Side-chain swaps in a nanobody against a PC4 domain protein

The target is a transcriptional coactivator p15 (PC4) C-terminal domain-containing protein from Bacillota.

Target sequence: MADFSFEIVEHLGVLGSPNNGWTKELNRVSYNGAPAKFDIRGWNEDHSRMTKGITLSIDEFNALRELIK

Starting nanobody, numbered sequentially along the chain: QVQLVESGGGLVQPGGSLRLSCAASGFKDSFGTMGWFRQDPGKEREFVAALLIVLDKTAYADSVKGRFTISRDNAKNTLYLQMNNPKPEDTAVYYCARAKSFKDLILGTNIDYWGQGTQVTVSS

Folding the sequences together gives this model.
């Protein structure tokens, strides 16, 4: 069984102020070497740990952008 | 294999225009945080313009605001710098760059990839 891995390939922005050392962020993240998806979740200061979150394909992200315009 | 290749440099007269291109290859998608830097001989590279493609967010150095425009052709994976009304002080080698964040581009820190550079010469 291959180990779990992730790589934040692009930092798009923070969604709020830090809370107890954790910040909700929008990033593009590659999980286990897969093509990067848009990712919304909390990260600790050095980005070594993550909370539960959600990934979005490019189509889902574009749909979100249209809804909140 | 990841590459950034600049083109479109050359000689331009003051008040004219020139468009630089940066072809990106080897990336798995057409998004990214990209920008342009320039360098005079003997000086540090300086920030010119940045584009966070997916959010269409831009920033420009004060010295080029209103004259240069950064843009992207998603279909061609190509970043552009439209240089209008160039001045002799814009003479430099121009570099395309890609980073993980908009802040990194503006600060010129933690740059992931650089192009080879293209010379722009504005006649005096």
């Amino acid at each position: 069984m291959a180990d779990f891995s992730f790589e934040i390939v692009e930092h798009l922005g923070v969604l709020g102020s830090p809370n107890n050392g954790w910040t909700k962020e929008l990033n593009r993240v590659s999980y286990n070497g897969a093509p990067a998806k848009f990712d919304i979740r909390g990260w600790n200061e050095d980005h070594s740990r993550m909370t539960k979150g959600i990934t979005l394909s490019i189509d889902e992200f574009n749909a979100l952008r249209e809804l909140i315009k | 294999q990841v590459q950034l290749v600049e083109s479109g440099g050359g000689l331009v007269q003051p008040g004219g225009s020139l468009r630089l291109s940066c072809a990106a290859s080897g990336f798995k998608d057409s998004f990214g945080t990209m920008g342009w830097f320039r360098q005079d001989p003997g000086k540090e590279r300086e920030f010119v313009a940045a584009l966070l493609i997916v959010l269409d967010k831009t920033a420009y150095a004060d010295s080029v605001k209103g004259r240069f425009t950064i843009s992207r052709d998603n279909a061609k994976n190509t970043l552009y710098l439209q240089m209008n009304n160039p001045k002799p002080e814009d003479t430099a080698v121009y570099y395309c760059a890609r980073a993980k964040s908009f802040k990194d581009l503006i600060l010129g820190t933690n740059i992931d990839y650089w192009g080879q550079g293209t010379q722009v010469t504005v006649s005096s």

Every structure and outcome here is a computed prediction, not a laboratory measurement.

Q: The binder's Asp29, in CDR1, forms a salt bridge with target Arg28. What does p.Asp29Ser do?

A: The modelled interface deteriorates, and the binder cannot be placed reliably. Serine is short and uncharged, so losing the charge pair is a likely cause.

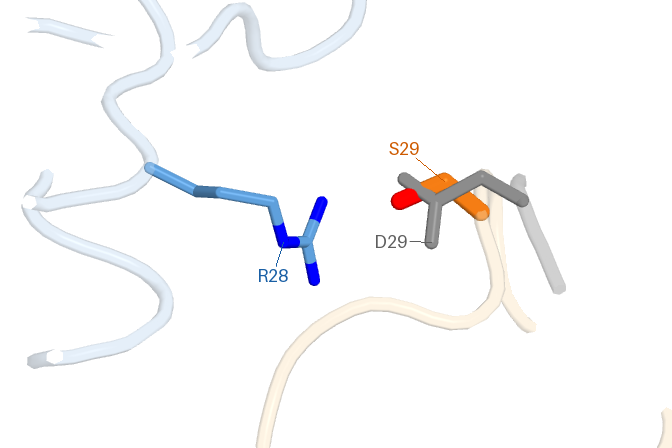
The p.Asp29Ser swap near target Arg28, with the old side chain gray, the new one orange and target residues blue. These views use one predicted model apiece and draw its polar contacts as dashes; the text goes by what most predictions agree on, which may be fewer bonds.

Q: Binder Leu55, in CDR2, grazes target Leu12, Phe61 and Arg65, while Ser101, in CDR3, rests against target His11. How do p.Leu55Phe and p.Ser101Val fare together?

A: The pair comes out behind in the prediction, with no dependable binding mode. Either the bulkier ring or the lost hydroxyl could be responsible.

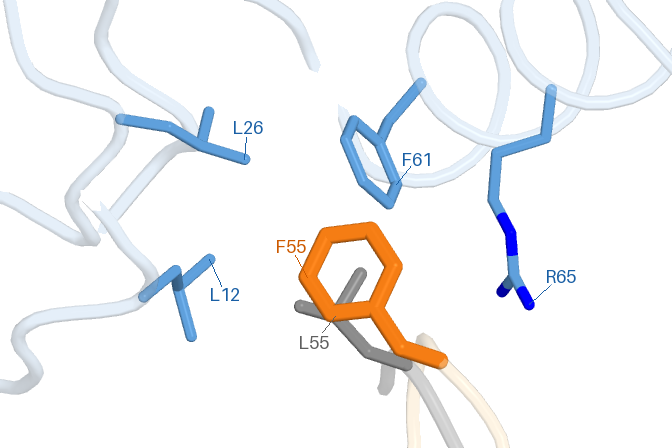
The p.Leu55Phe swap near target Leu12, Phe61 and Arg65.

Q: Binder Leu52, in CDR2, lies against target Leu12. What follows from p.Leu52Trp?

A: The swap is predicted to be harmful, and the binder's position becomes uncertain. Tryptophan is probably too large for this leucine-to-leucine contact.

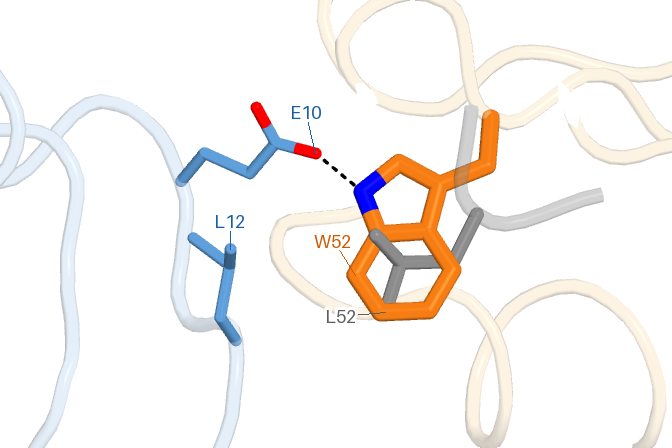
The p.Leu52Trp swap beside target Glu10 and Leu12.

Q: Binder Lys100, in CDR3, touches target Val9 and shares a backbone hydrogen bond with target His11. What about p.Lys100His?

A: It is predicted to be neutral, so the starting sequence remains the working design. Histidine keeps these contacts and adds a hydrogen bond to the backbone of target Ile8. Backbone pairing may matter more here than the side chain.

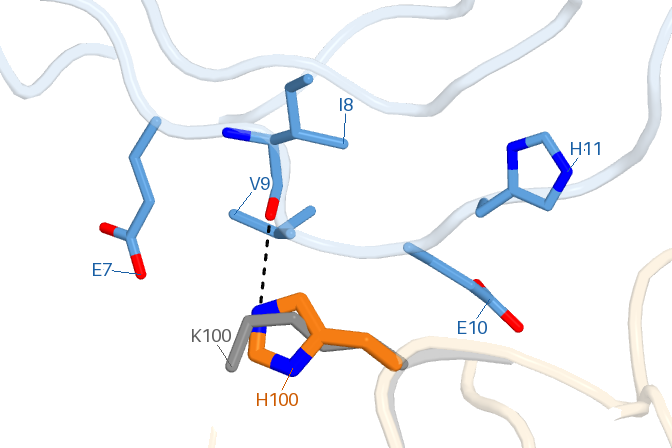
The p.Lys100His swap along target Ile8, Val9 and His11.

Q: Binder Phe31, in CDR1, contacts target Ile58. Val54, in CDR2, meets target Leu12, Phe38 and Phe61, with a backbone hydrogen bond to Arg65. What happens with p.Phe31Met and p.Val54Ser?

A: The pair is predicted to be harmless but no better, and is not kept. Met31 lies against target Arg28 instead of Ile58. Ser54 retains all but the Phe61 contact, which binder Leu55 takes up, perhaps compensating.

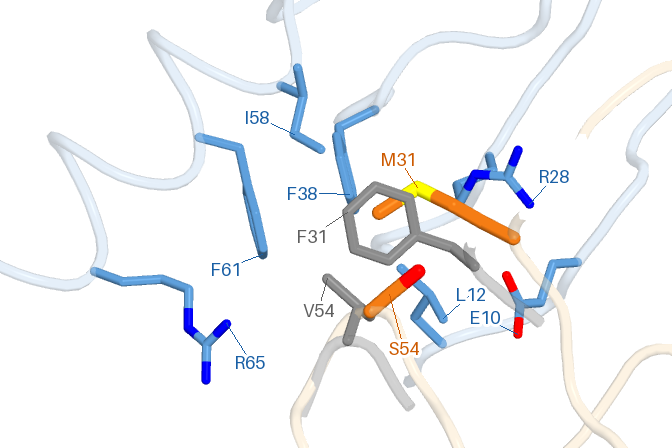
The p.Phe31Met and p.Val54Ser swaps among target Leu12, Arg28, Phe38, Ile58 and Phe61.

Q: Binder Thr33, in CDR1, hydrogen-bonds to target Glu10 through both backbone and side chain. What does p.Thr33Gly do?

A: The variant is less likely to bind, by the model, which finds no convincing placement. Glycine removes the hydroxyl and the branched shape that may hold it toward the glutamate.

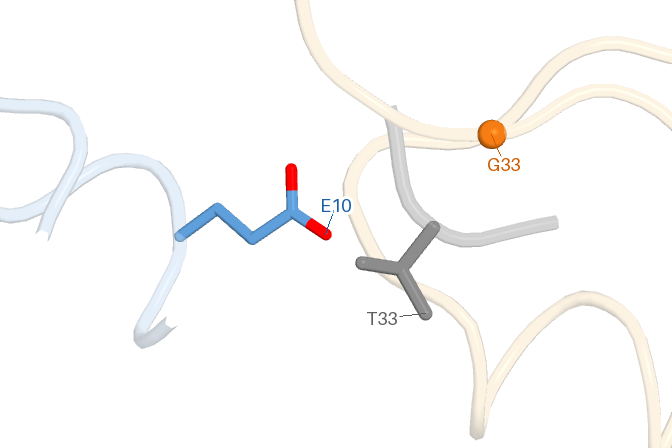
The p.Thr33Gly swap beside target Glu10.

Q: Binder Gly32, in CDR1, only brushes target Glu10 and Arg28. How does p.Gly32Tyr fare?

A: The modelled interface improves, and this becomes the working design. Tyr32 makes a backbone hydrogen bond to target Glu10 and lies against Glu10, Arg28 and Phe38. Binder Asp56 gains a salt bridge with target Arg65 and binder Arg98 a hydrogen bond to the target's Val9 backbone, while Phe31 leaves target Ile58. The ring plausibly fills space left open in this design.

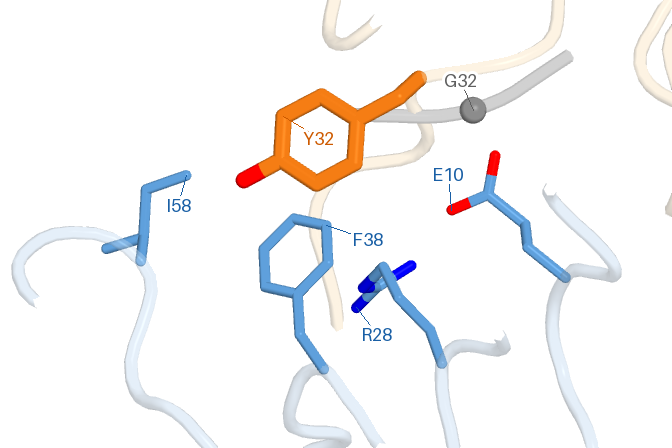
The p.Gly32Tyr swap among target Glu10, Arg28 and Phe38.

Q: Binder Val54 still sits on the target's hydrophobic patch of Leu12, Phe38 and Phe61. What follows from p.Val54Trp?

A: It is predicted to be strongly deleterious, leaving no trustworthy arrangement. With Phe31 and Tyr32 in place, the binder may be unable to accommodate another large ring.

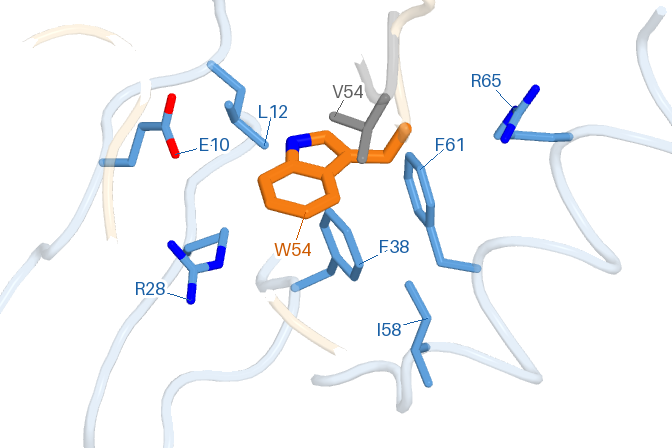
The p.Val54Trp swap near target Leu12, Phe38 and Phe61.

Q: Binder Thr33 hydrogen-bonds to target Glu10. What is the effect of p.Thr33Ser?

A: The variant falls far behind in the prediction, its placement unresolved. Serine keeps a hydroxyl, so threonine's methyl group seems to matter too, perhaps by orienting it.

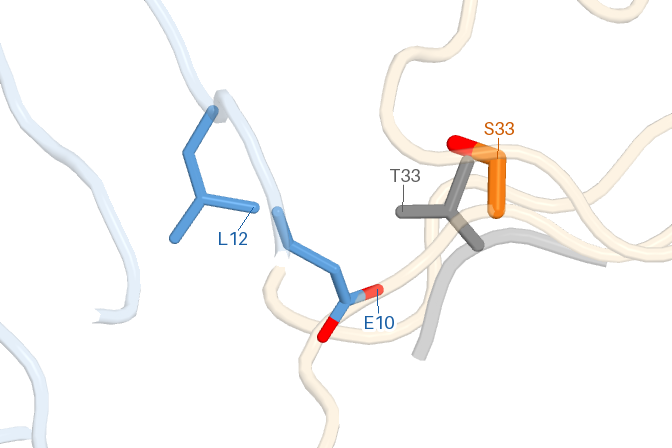
The p.Thr33Ser swap near target Glu10 and Leu12.

Q: Binder Asp29 now pairs with target Arg28, touches Pro35 and hydrogen-bonds to the Ala36 backbone. Binder Tyr32 meets target Glu10, Arg28 and Phe38. What do p.Asp29Asn and p.Tyr32His do?

A: The modelled interface deteriorates sharply, and no reliable complex emerges. Losing the charge at 29 would fit the earlier serine result, but the smaller, more polar ring at 32 could also contribute.

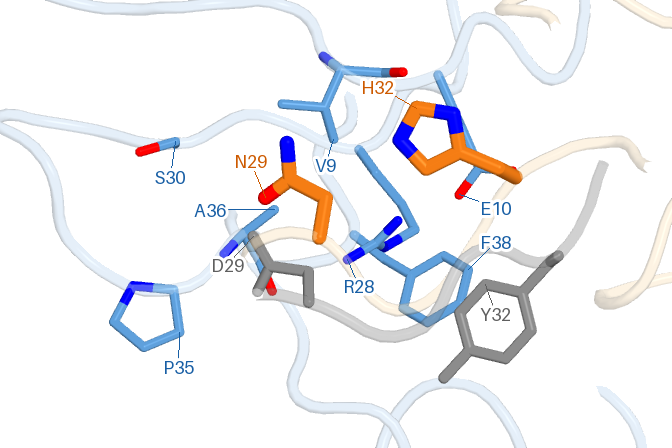
The p.Asp29Asn and p.Tyr32His swaps near target Glu10, Arg28, Ala36 and Phe38.

Q: Binder Lys28, in CDR1, makes only glancing contact with Gly33 in a target loop. What about p.Lys28Thr?

A: The variant is much less likely to bind, by the model, and has no settled position. So light a contact does not explain this, though lysine's reach or charge may matter.

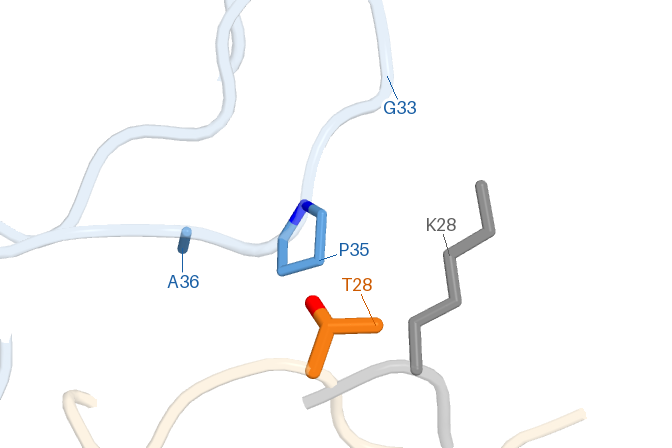
The p.Lys28Thr swap near target Gly33, Pro35 and Ala36.

Q: Binder Val54 contacts target Leu12, Phe38 and Phe61, and its backbone bonds to Arg65. How does p.Val54Tyr fare?

A: It is predicted to be very harmful, with no credible docking. As with tryptophan, a large ring may not suit the design while Phe31 and Tyr32 are present.

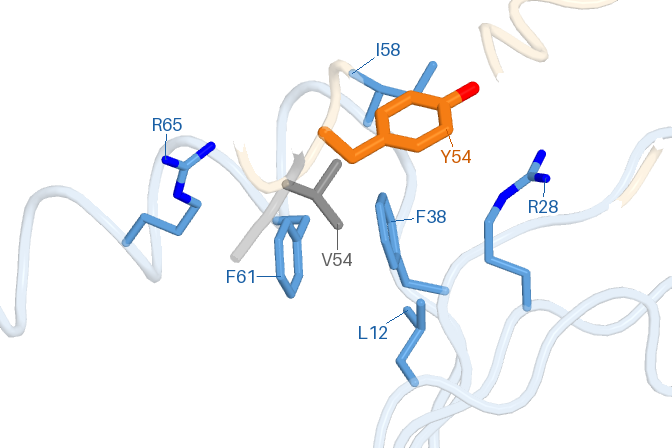
The p.Val54Tyr swap near target Leu12, Phe38, Phe61 and Arg65.

Q: Binder Phe31 now just skims target Glu10, and Val54 holds the same hydrophobic patch. What happens with p.Phe31Pro and p.Val54Trp?

A: The pair comes out ahead in the prediction and joins Tyr32 in the working design. Trp54 keeps valine's contacts and extends to target Arg28 and Ile58, while Tyr32 loses target Phe38. Pro31 still only skims Glu10, yet it is the sole difference from the earlier tryptophan variant. Proline probably acts indirectly, freeing room or shaping CDR1 so that the indole fits. It is not tested alone.

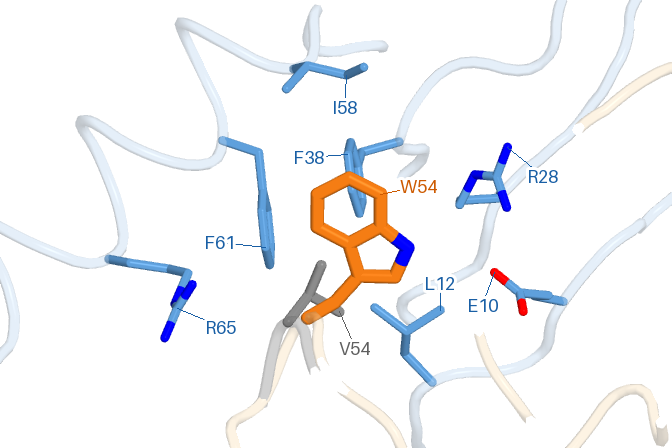
The p.Val54Trp swap among target Leu12, Arg28, Phe38, Ile58 and Phe61.

Q: Binder Leu55 leans on target Leu12. What does p.Leu55Tyr do?

A: The modelled interface deteriorates badly, and the binder's placement is in doubt. Together with the trial that included phenylalanine here, this suggests the site is too tight for an aromatic ring.

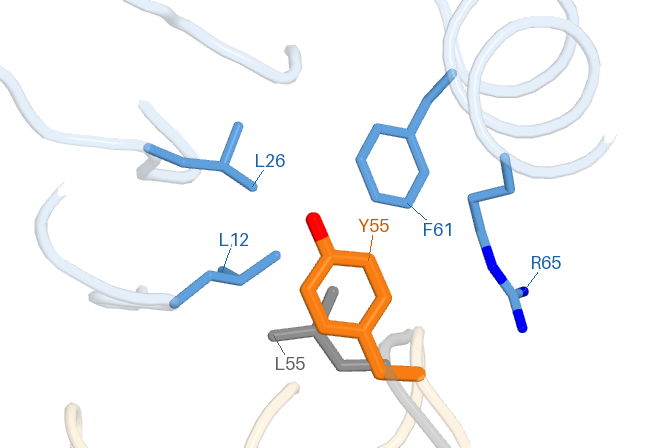
The p.Leu55Tyr swap near target Leu12, Phe61 and Arg65.

Q: Binder Lys28 now hydrogen-bonds to the backbone of target Gly33, and Trp54 spans target Leu12, Arg28, Phe38, Ile58 and Phe61. What follows from p.Lys28Met and p.Trp54Tyr?

A: The pair is predicted to be strongly deleterious and yields no dependable complex. Methionine lacks lysine's hydrogen-bonding amine, and tyrosine puts a hydroxyl into a greasy patch. Either could be the cause.

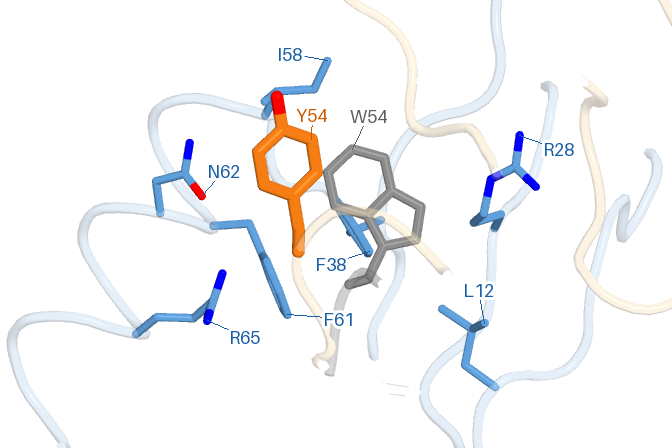
The p.Lys28Met and p.Trp54Tyr swaps, shown at position 54 near target Leu12, Phe38 and Ile58.

Q: Binder Tyr32 makes a backbone hydrogen bond to target Glu10 and rests against target Arg28. What is the effect of p.Tyr32Gly?

A: The swap is predicted to be highly beneficial and is kept. Gly32 retains the backbone bond. Binder Lys28 gains a hydrogen bond to the target's Ala34 backbone, Leu55 settles against target Phe61, and Lys100 against target Val9. With Trp54 covering target Arg28 and Phe38, the tyrosine has probably become an obstacle, and removing it lets the loops seat better.

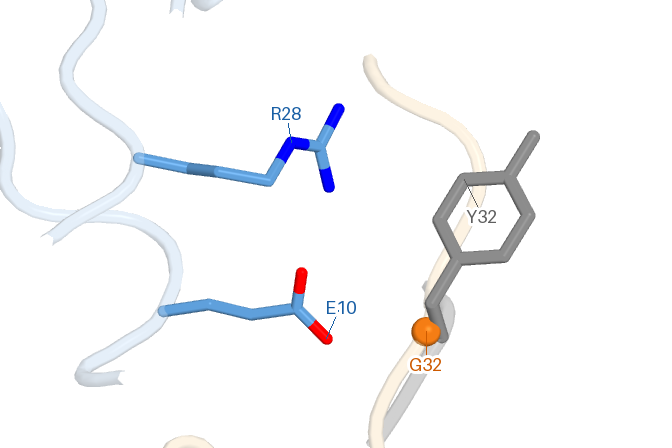
The p.Tyr32Gly swap beside target Glu10 and Arg28.

This is the best design overall. It carries only p.Phe31Pro and p.Val54Trp, comes out far ahead of the start in the prediction, and has a confidently modelled interface.

Final sequence: QVQLVESGGGLVQPGGSLRLSCAASGFKDSPGTMGWFRQDPGKEREFVAALLIWLDKTAYADSVKGRFTISRDNAKNTLYLQMNNPKPEDTAVYYCARAKSFKDLILGTNIDYWGQGTQVTVSS

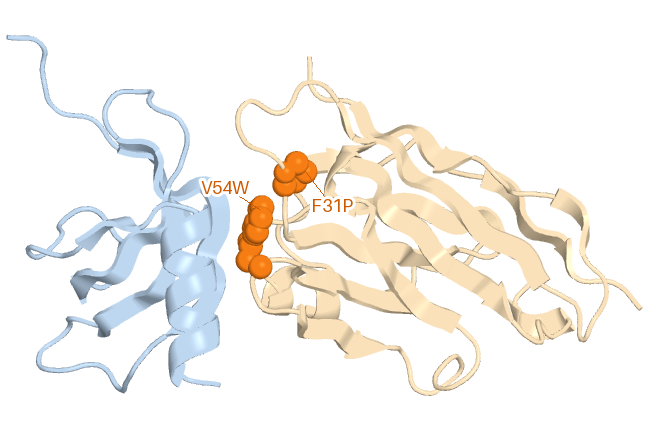
The final complex, with the target pale blue, the binder pale orange and the side chains that differ from the start as orange spheres.

For this target, the predictions favor tryptophan at binder position 54, covering target Leu12, Arg28, Phe38 and Ile58 and hydrogen-bonding to Glu10, provided proline occupies 31. With that pair, glycine is favored at 32. Leucines at 52 and 55 complete the hydrophobic contact with target Leu12 and Phe61.

Around this core, the predictions favor polar partners. Target Glu10 takes hydrogen bonds from binder Thr33 and a salt bridge from Arg98, and target Arg65 pairs with Asp56. Binder Lys28 and Asp29 hydrogen-bond to the backbone of the target's Gly33 to Ala36 loop. Position 100 pairs its backbone with target His11 and, in the starting design, accepts lysine or histidine.

The predictions argue against aromatic rings at 52 or 55, tyrosine at 54, large rings at 32 and 54 together, trimming Thr33, and removing the charge at 28 or 29.